Q: The target is a SnoaL-like domain-containing protein from Streptosporangiaceae.

Target sequence: MSDYWSIKRRLAEAINNHDLHRVLEAFSPDAVVVSPSGVAEGREQIAWLYEQTFKSFPDYHLTTWFEAVGCQAPMMVEWTATGTHLGPLLLPDGRELQATGRPITIRGTCASFVEDGRIKTHREYYDQLELYTQLGMCLTEAGRAAA

Starting binder: SMADELRKKHPLLFSQIVNMFRSARKSGASPEAQQRVRMMGKSLLVKNGIPLADANELIDQLVDYVEENPDE

Backbone model:
Amino acid sequence: MSDYWSIKRRLAEAINNHDLHRVLEAFSPDAVVVSPSGVAEGREQIAWLYEQTFKSFPDYHLTTWFEAVGCQAPMMVEWTATGTHLGPLLLPDGRELQATGRPITIRGTCASFVEDGRIKTHREYYDQLELYTQLGMCLTEAGRAAA
Amino acid sequence: SMADELRKKHPLLFSQIVNMFRSARKSGASPEAQQRVRMMGKSLLVKNGIPLADANELIDQLVDYVEENPDE
């Protein structure tokens, strides 16, 4: 069983076991991941991306529940991720947010392009504002000043 | 350079990435954290329509810029 769903199933299991080695096996050696939290090129950078996630949320859990596959379309998945913020998390401004103890529930989608039984390109989409507001942050205007 | 063009055409994006890199430097970020910050910077560039190959070169130039201008 080496179809697209077998690859996706193995990746989801690896993520939920926090098994970095098996996560990387789902990707080709030169795969690219594009997500709101960063672009990772190759397995080394992909490892850093997932390692951050597991450190920030040691109980991180991914649930997938909608999938579409076509011969000329990427493997599409809708997902929900849950976790508790129990480790440092890198913020979009380059600082680290120390553990807040707050739970998160994030919804998103991804598109995966598979070649030779491995993911070559993986694109994730989720709402960063939803994530950071659950962690106790709020929007502020850049360059706020009285006229 | 591509960094010069970014600063002229997209000054807010330029400042956002430069400030992200400066914040990581000031916090004493580990080598792993510095790499993740570069990956985040690439995501911002790609989101704004910059092709990945150009984004890679631009990140390198912005890192150099920050190293040359640490307190700007």
């Amino acid at each position: 069983m080496s179809d697209y769903w077998s690859i996706k199933r193995r990746l989801a299991e690896a993520i939920n076991n926090h098994d970095l080695h098996r996560v990387l096996e789902a990707f080709s050696p030169d795969a690219v991941v594009v997500s709101p939290s960063g672009v990772a090129e190759g397995r080394e950078q992909i490892a850093w991306l997932y390692e951050q996630t597991f450190k920030s949320f040691p109980d991180y859990h991914l649930t997938t529940w909608f999938e579409a596959v076509g011969c000329q379309a990427p493997m599409m998945v809708e997902w929900t991720a849950t976790g508790t913020h129990l480790g440092p998390l890198l913020l979009p401004d380059g600082r680290e947010l120390q553990a807040t103890g707050r739970p998160i529930t994030i919804r998103g989608t991804c598109a995966s392009f598979v070649e030779d039984g491995r993911i070559k390109t993986h694109r994730e989409y989720y709402d960063q504002l939803e994530l950071y507001t659950q962690l106790g942050m709020c929007l502020t205007e850049a360059g706020r000043a009285a006229a | 350079s591509m960094a010069d063009e970014l600063r002229k055409k997209h000054p807010l994006l330029f400042s956002q990435i430069v400030n992200m890199f400066r914040s990581a430097r000031k916090s004493g970020a580990s080598p792993e954290a510095q790499q993740r910050v570069r990956m985040m910077g690439k995501s911002l560039l790609v989101k704004n329509g910059i092709p990945l190959a150009d984004a890679n070169e631009l990140i390198d130039q912005l890192v150099d810029y920050v190293e040359e201008n640490p307190d700007e």

A: All structures and outcomes here are predictions from a structural model, not measurements.

Q: Does Arg36Glu, in the binder's third helix, weaken or strengthen association with the target?

A: It is predicted to weaken it. Arg36 rests against target Gln52 and forms a salt bridge with target Glu96, whereas the glutamate variant has no reliable placement. Reversing the charge probably turns attraction into repulsion.

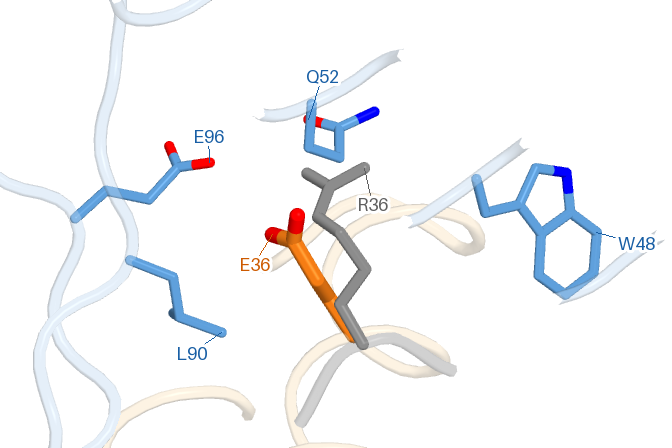
Arg36Glu with target Gln52 and Glu96, showing the old side chain in gray, the new one in orange and target residues in blue. In every panel, a dashed line is a polar contact in that particular model; the description keeps to bonds found in a majority of the models.

Q: Good or bad for binding: Asn56Asp, in the fourth helix?

A: Bad, by prediction. Asn56 hydrogen-bonds to target Glu41; with aspartate, the binding arrangement becomes uncertain. Aspartate lacks the amide that donates this bond and would likely repel the glutamate.

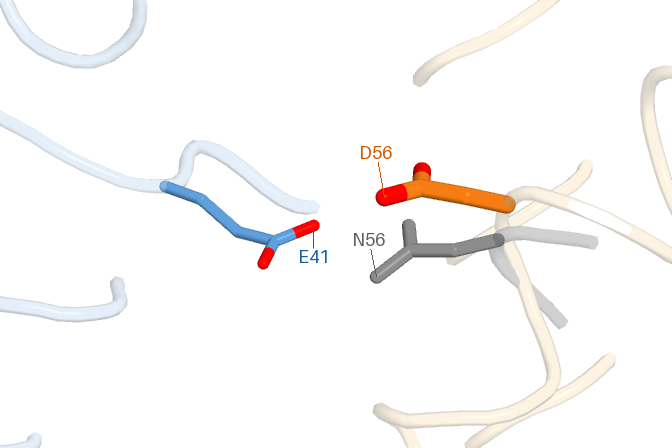
Asn56Asp with target Glu41.

Q: Say what Ser23Tyr, in the second helix, does to the interaction.

A: Nothing notable; the modelled interaction holds. Serine touches target Gly94, and tyrosine reaches Arg95 as well. There seems to be room for a ring, but little reward for it.

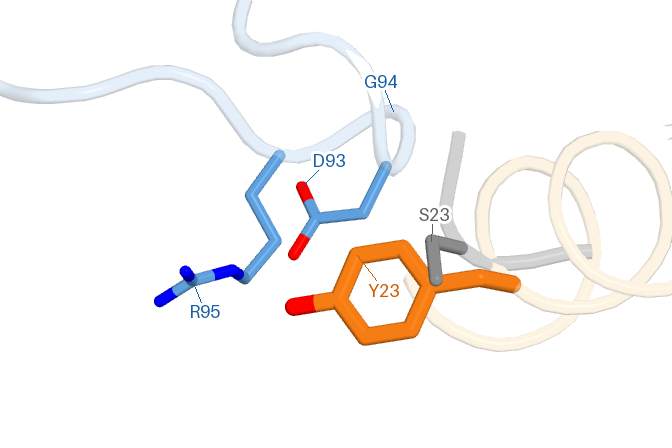
Ser23Tyr with target Gly94 and Arg95.

Q: Does Met39Thr, in the third helix, weaken or strengthen the association?

A: It is predicted to do neither. Binder Met39 lies against target Val39, Ala40, Gln45, Trp48 and Leu49. Threonine trades that packing for contact with target Gly38, while binder Arg36 picks up target Leu90. The backbone hydrogen bond to target Val39 survives, which may help explain the tolerance.

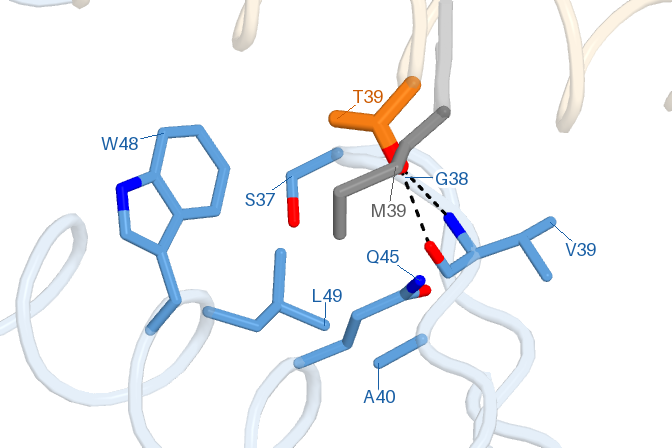
Met39Thr with target Gly38, Val39, Trp48 and Leu49.

Q: Good or bad for binding: Met20Leu with Val37Leu, in the second and third helices?

A: Neither, in the model. Leu20 touches target Asp93 as methionine does. Leu37 keeps valine's contact with target Leu90 and adds Gly94, and binder Arg36 gains a hydrogen bond to target Gln52. These conservative substitutions bring no clear net benefit, so the starting sequence remains the best design so far.

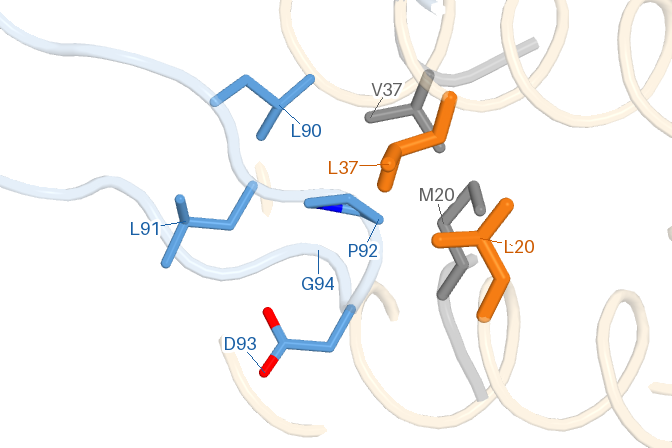
Met20Leu and Val37Leu with target Leu90, Asp93 and Gly94.

Q: Say what Met39Asp does to the interaction.

A: It loosens the predicted interaction, and the binder has no dependable position on the target. Methionine sits among largely nonpolar groups, including target Val39, Trp48 and Leu49. Since the small, neutral threonine is tolerated, the likely problem is the cost of burying a charge.

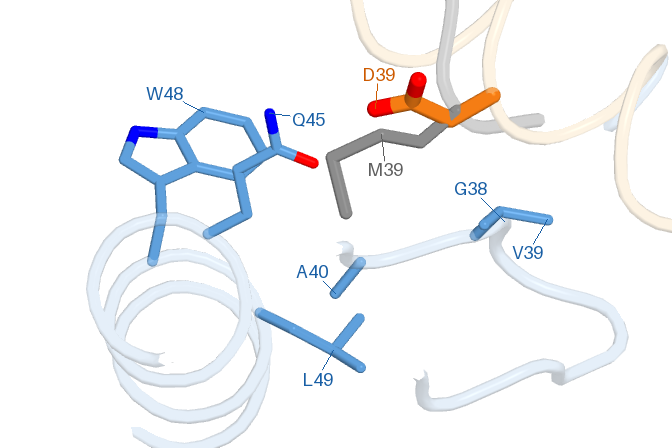
Met39Asp with target Val39, Trp48 and Leu49.

Q: Does Ser23Asp with Gln35Ile weaken or strengthen the association?

A: The pair is expected to weaken it. Ser23 touches target Gly94, and Gln35, in the third helix, lies against target Trp48; the variant's contacts are too uncertain to describe. Aspartate might be repelled by nearby target Asp93, but either substitution could be responsible.

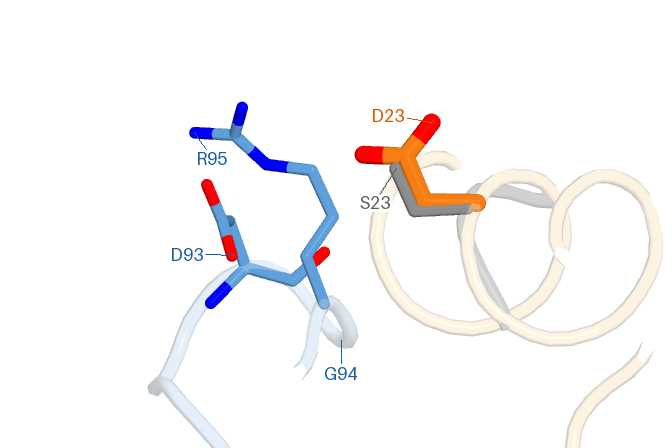
Ser23Asp laid onto the earlier design's pose, with target Asp93, Gly94 and Arg95.

Q: Good or bad for binding: Ser23Asn?

A: Good, according to the prediction. Asparagine keeps serine's contact with target Gly94, reaches Arg95 and hydrogen-bonds to the backbone of Asp93. Binder Leu52 also gains contact with target Val39. Tyrosine reaches Arg95 without benefit, so the hydrogen bond is the likelier explanation. This becomes the best design so far, and Asn23 carries forward.

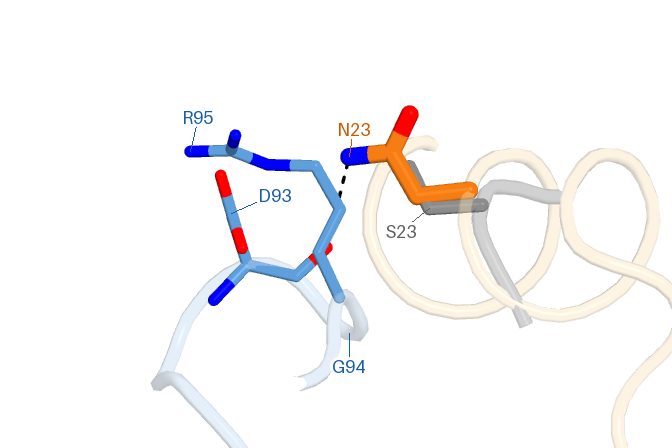
Ser23Asn with target Asp93, Gly94 and Arg95.

Q: Say what Met39Val with Met40Gly does to the interaction.

A: It greatly loosens the modelled interaction, leaving no credible docked arrangement. Met39 covers target Val39, Ala40, Gln45 and Leu49, while Met40 covers target Leu90, Leu91 and Pro92. Shrinking both removes much nonpolar surface, and glycine may destabilize the third helix. The tolerance for threonine at 39 casts suspicion on Gly40, without isolating it.

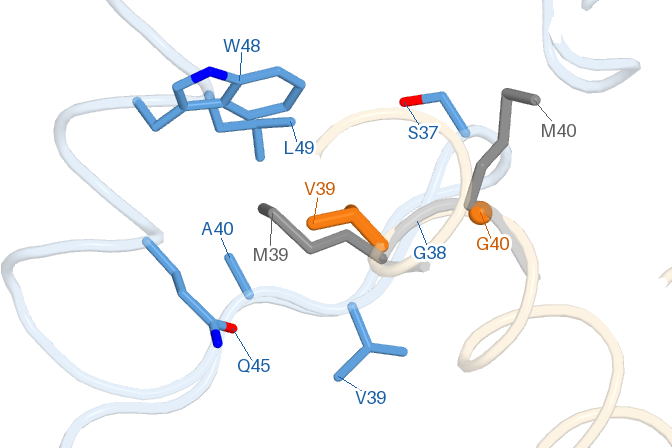
Met39Val and Met40Gly with target Val39, Ala40, Gln45 and Leu49.

Q: Does Leu52Ala, in the binder's fourth helix, weaken or strengthen the association?

A: It is predicted to weaken it sharply. Leucine nestles against target Val32, Val39 and Glu41, but alanine makes no lasting contact. Binder Met39 also loses its packing and backbone hydrogen bond with target Val39, and binder Arg36 loses its salt bridge to target Glu96. Leu52 therefore seems to anchor more than its immediate surroundings.

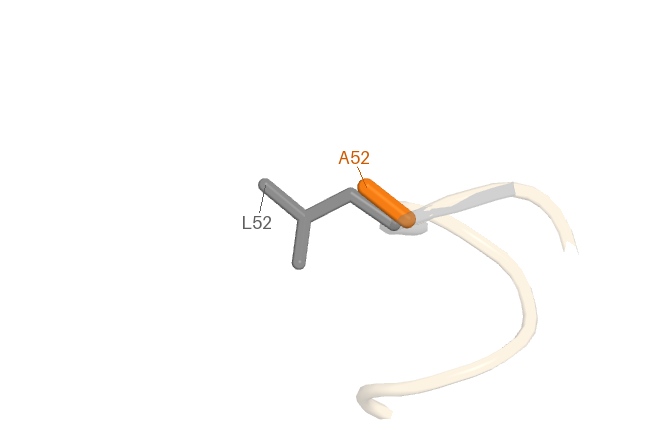
Leu52Ala with the old binder laid onto the new pose and no target residue close enough to be drawn.

Q: Good or bad for binding: Ala33Val, in the third helix?

A: Good, in the model. Alanine has no stable contact with the target, whereas valine reaches target Glu96, plausibly meeting the nonpolar stem of its side chain. Binder Arg36 loses its salt bridge to that glutamate, so the bridge appears dispensable. The best design so far now carries Asn23 and Val33.

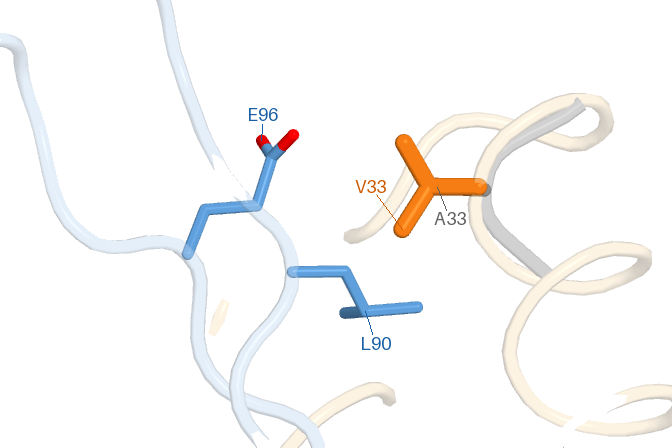
Ala33Val with target Leu90 and Glu96.

Q: Say what Ser43Thr, in the third helix, does to the interaction together with Leu52Gln.

A: The pair markedly loosens the predicted interaction. Thr43 still touches target Gly38 but lacks serine's hydrogen bond to the backbone of target Ser35. Binder Gln52 replaces leucine's packing with a hydrogen bond to target Glu41, while binder Asn56 loses its own bond to that residue. The new polar contact seems poor compensation, though the blame cannot be divided.

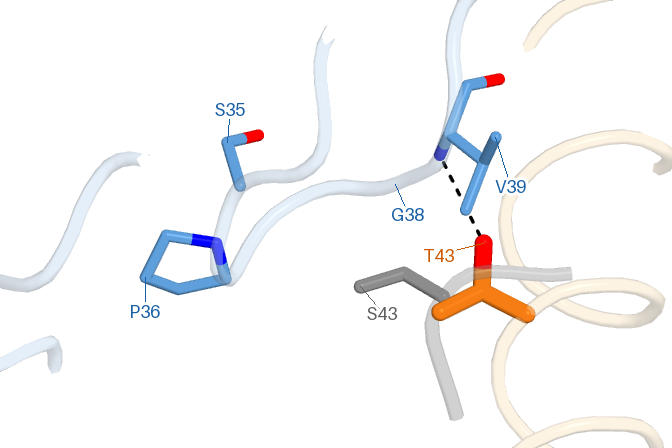
Ser43Thr with target Ser35 and Gly38.

Q: Does Glu32Tyr, in the binder's third helix, weaken or strengthen the association?

A: It is expected to do neither. Glu32 sits near the like charge of target Glu51. Tyrosine removes that pairing, rests on target Trp48 and hydrogen-bonds to its backbone. The contacts look attractive and do not explain the lack of gain. Glu32 stays.

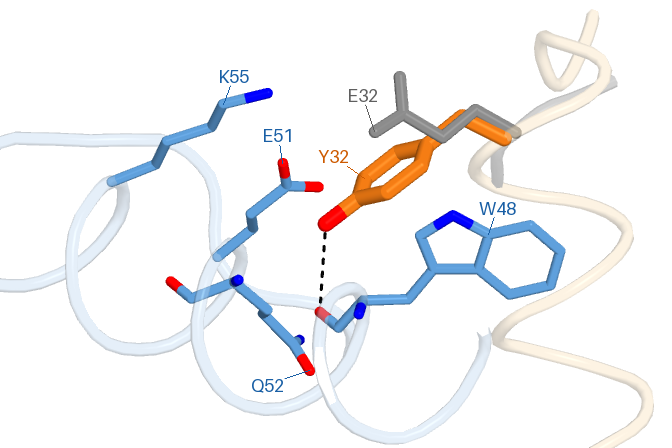
Glu32Tyr with target Trp48 and Glu51.

Q: Good or bad for binding: Glu32Asp with Leu52Gln?

A: Very bad, by prediction. The shorter Asp32 makes no persistent target contact. Binder Gln52 touches target Glu41 but gives up leucine's contacts with target Val32 and Val39. Both variants containing this glutamine fare very poorly, which suggests that the valines need a hydrophobic partner, although the substitution is not isolated.

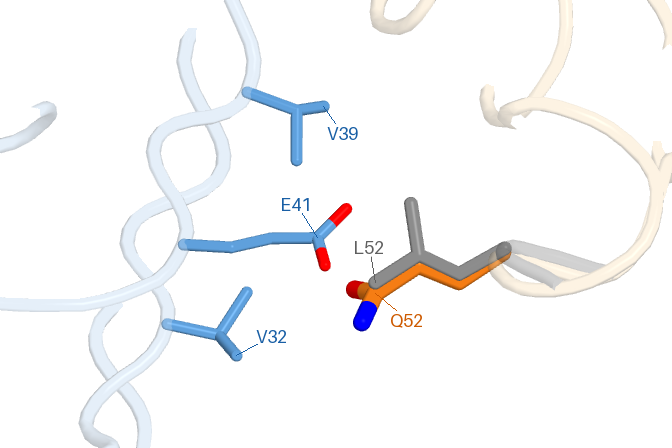
Leu52Gln with target Val32, Val39 and Glu41.

Q: Say what Gln35Met with Leu52His does to the interaction.

A: It loosens the computed interaction. Met35 lies against target Trp48, as glutamine does. His52 only grazes target Val32, Val34, Val39 and Glu41, in place of leucine's close fit. A flat, polar ring probably suits this patch poorly, though Met35 may contribute to the loss.

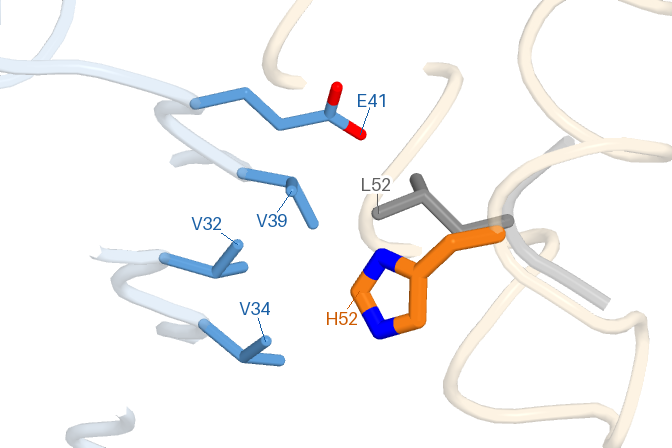
Leu52His with target Val32, Val34, Val39 and Glu41.

Q: Does Val46Ile, in the third helix, combined with Leu52Ala weaken or strengthen the association?

A: The combination is predicted to weaken it severely. Val46 brushes target Val34 and Val39, isoleucine brushes only Val39, and Ala52 again fails to hold any contact. Target Leu49 meets binder Arg36 instead of Met39. Leu52Ala is very costly alone, and the extra carbon at 46 evidently does not rescue it.

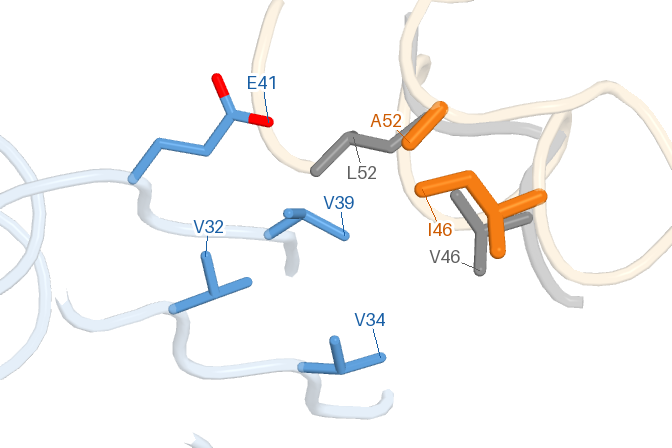
Leu52Ala and Val46Ile with target Val32, Val34, Val39 and Glu41.

Q: Good or bad for binding: Arg36Glu, now alongside Asn23 and Val33?

A: Bad, in the model. Arginine here touches and hydrogen-bonds to target Gln52. Glutamate touches target Gln52 and Leu90 without that bond, and binder Met39 loses contact with target Leu49. With no salt bridge to lose this time, the negative charge itself may be unwelcome near target Glu51 and Glu96.

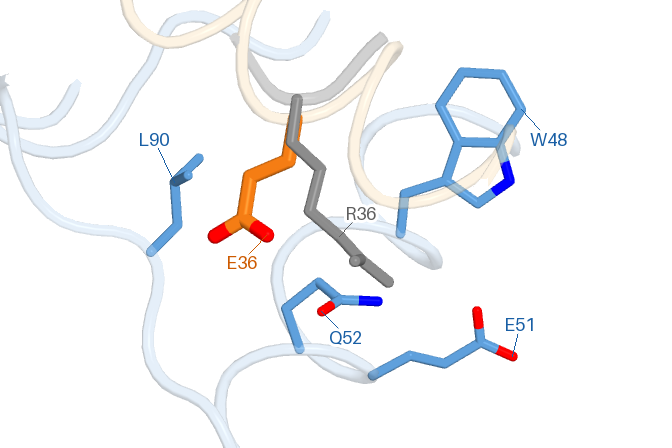
Arg36Glu with target Glu51, Gln52 and Leu90.

Q: Say what Met40Phe does to the interaction.

A: It loosens the predicted interaction. Both side chains meet target Ser37, Leu90, Leu91 and Pro92, and binder Met20 even gains contact with Pro92, so the contacts do not account for the loss. Perhaps flexible methionine fits this space better than a rigid ring.

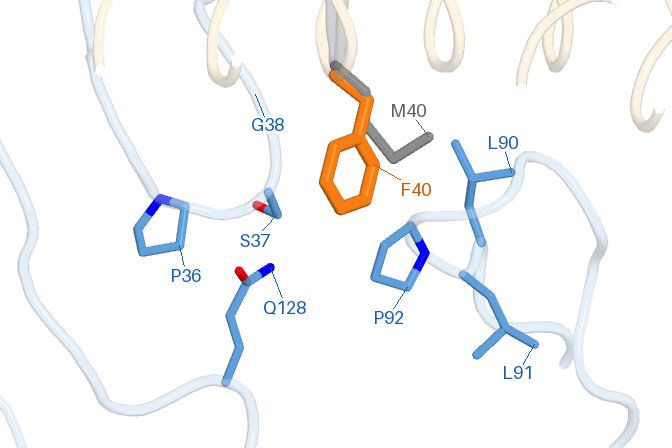
Met40Phe with target Ser37, Leu90, Leu91 and Pro92.

Q: Does Arg36Leu with Met39Leu weaken or strengthen the association?

A: The pair is predicted to strengthen it. Leu36 gives up arginine's hydrogen bond to target Gln52 but lies against both that residue and Trp48. Leu39 loses methionine's contact with Trp48 while keeping the other packing and the backbone hydrogen bond. Binder Lys42 gains a hydrogen bond to the backbone of target Val39, and binder Val46 settles against that valine. The leucines may seat the helix more snugly, though neither can be credited alone. Both carry forward.

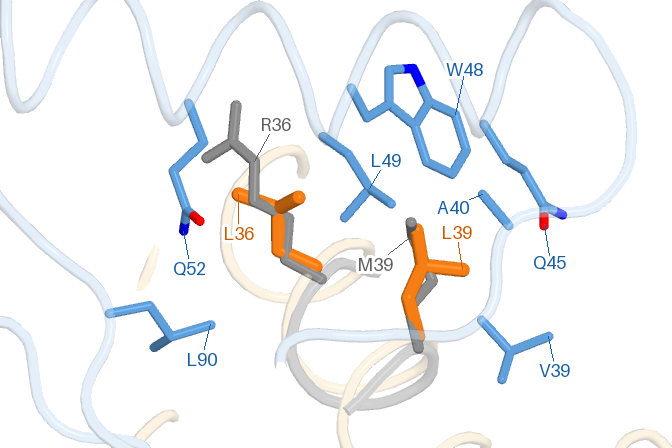
Arg36Leu and Met39Leu with target Val39, Trp48, Leu49 and Gln52.

Q: Which design is best overall?

A: The one combining Ser23Asn, Ala33Val, Arg36Leu and Met39Leu. Its predicted binding is far better than the starting design's, and its interface is modelled with confidence.

Final binder: SMADELRKKHPLLFSQIVNMFRNARKSGASPEVQQLVRLMGKSLLVKNGIPLADANELIDQLVDYVEENPDE

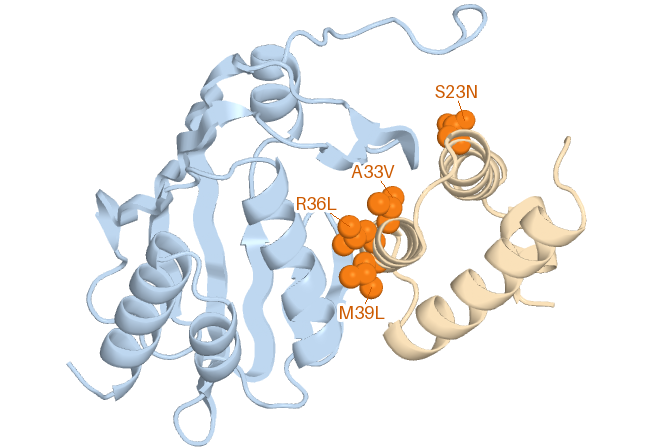
The whole final complex, with the target pale blue, the binder pale orange and side chains that differ from the start as orange spheres.

Q: What does this target want from a binder?

A: The predictions favor a hydrophobic center, supplied mostly by the third helix. Leucines at binder positions 36 and 39 together cover the target helix bearing Gln45, Trp48, Leu49 and Gln52, with Leu39 also bonded to the backbone of target Val39. Flexible Met40 suits target Leu90, Leu91 and Pro92, and Val33 reaches target Glu96. From the fourth helix, Leu52 belongs against target Val39 and Glu41; every variant replacing it fares worse.

Around that center, the predictions favor well-placed hydrogen-bond donors: Asn23 for the backbone of target Asp93 and Asn56 for target Glu41. The final design also retains Ser43, bonded to the backbone of target Ser35, and Lys42, salt-bridged to target Glu41, although neither is tested alone.

They argue against negative charge at binder positions 36, 39 and 56, small or polar residues at 52, and phenylalanine, or probably glycine, at 40. Extra contact alone is not enough: tyrosine at 23 or 32 touches more of the target without improving predicted binding.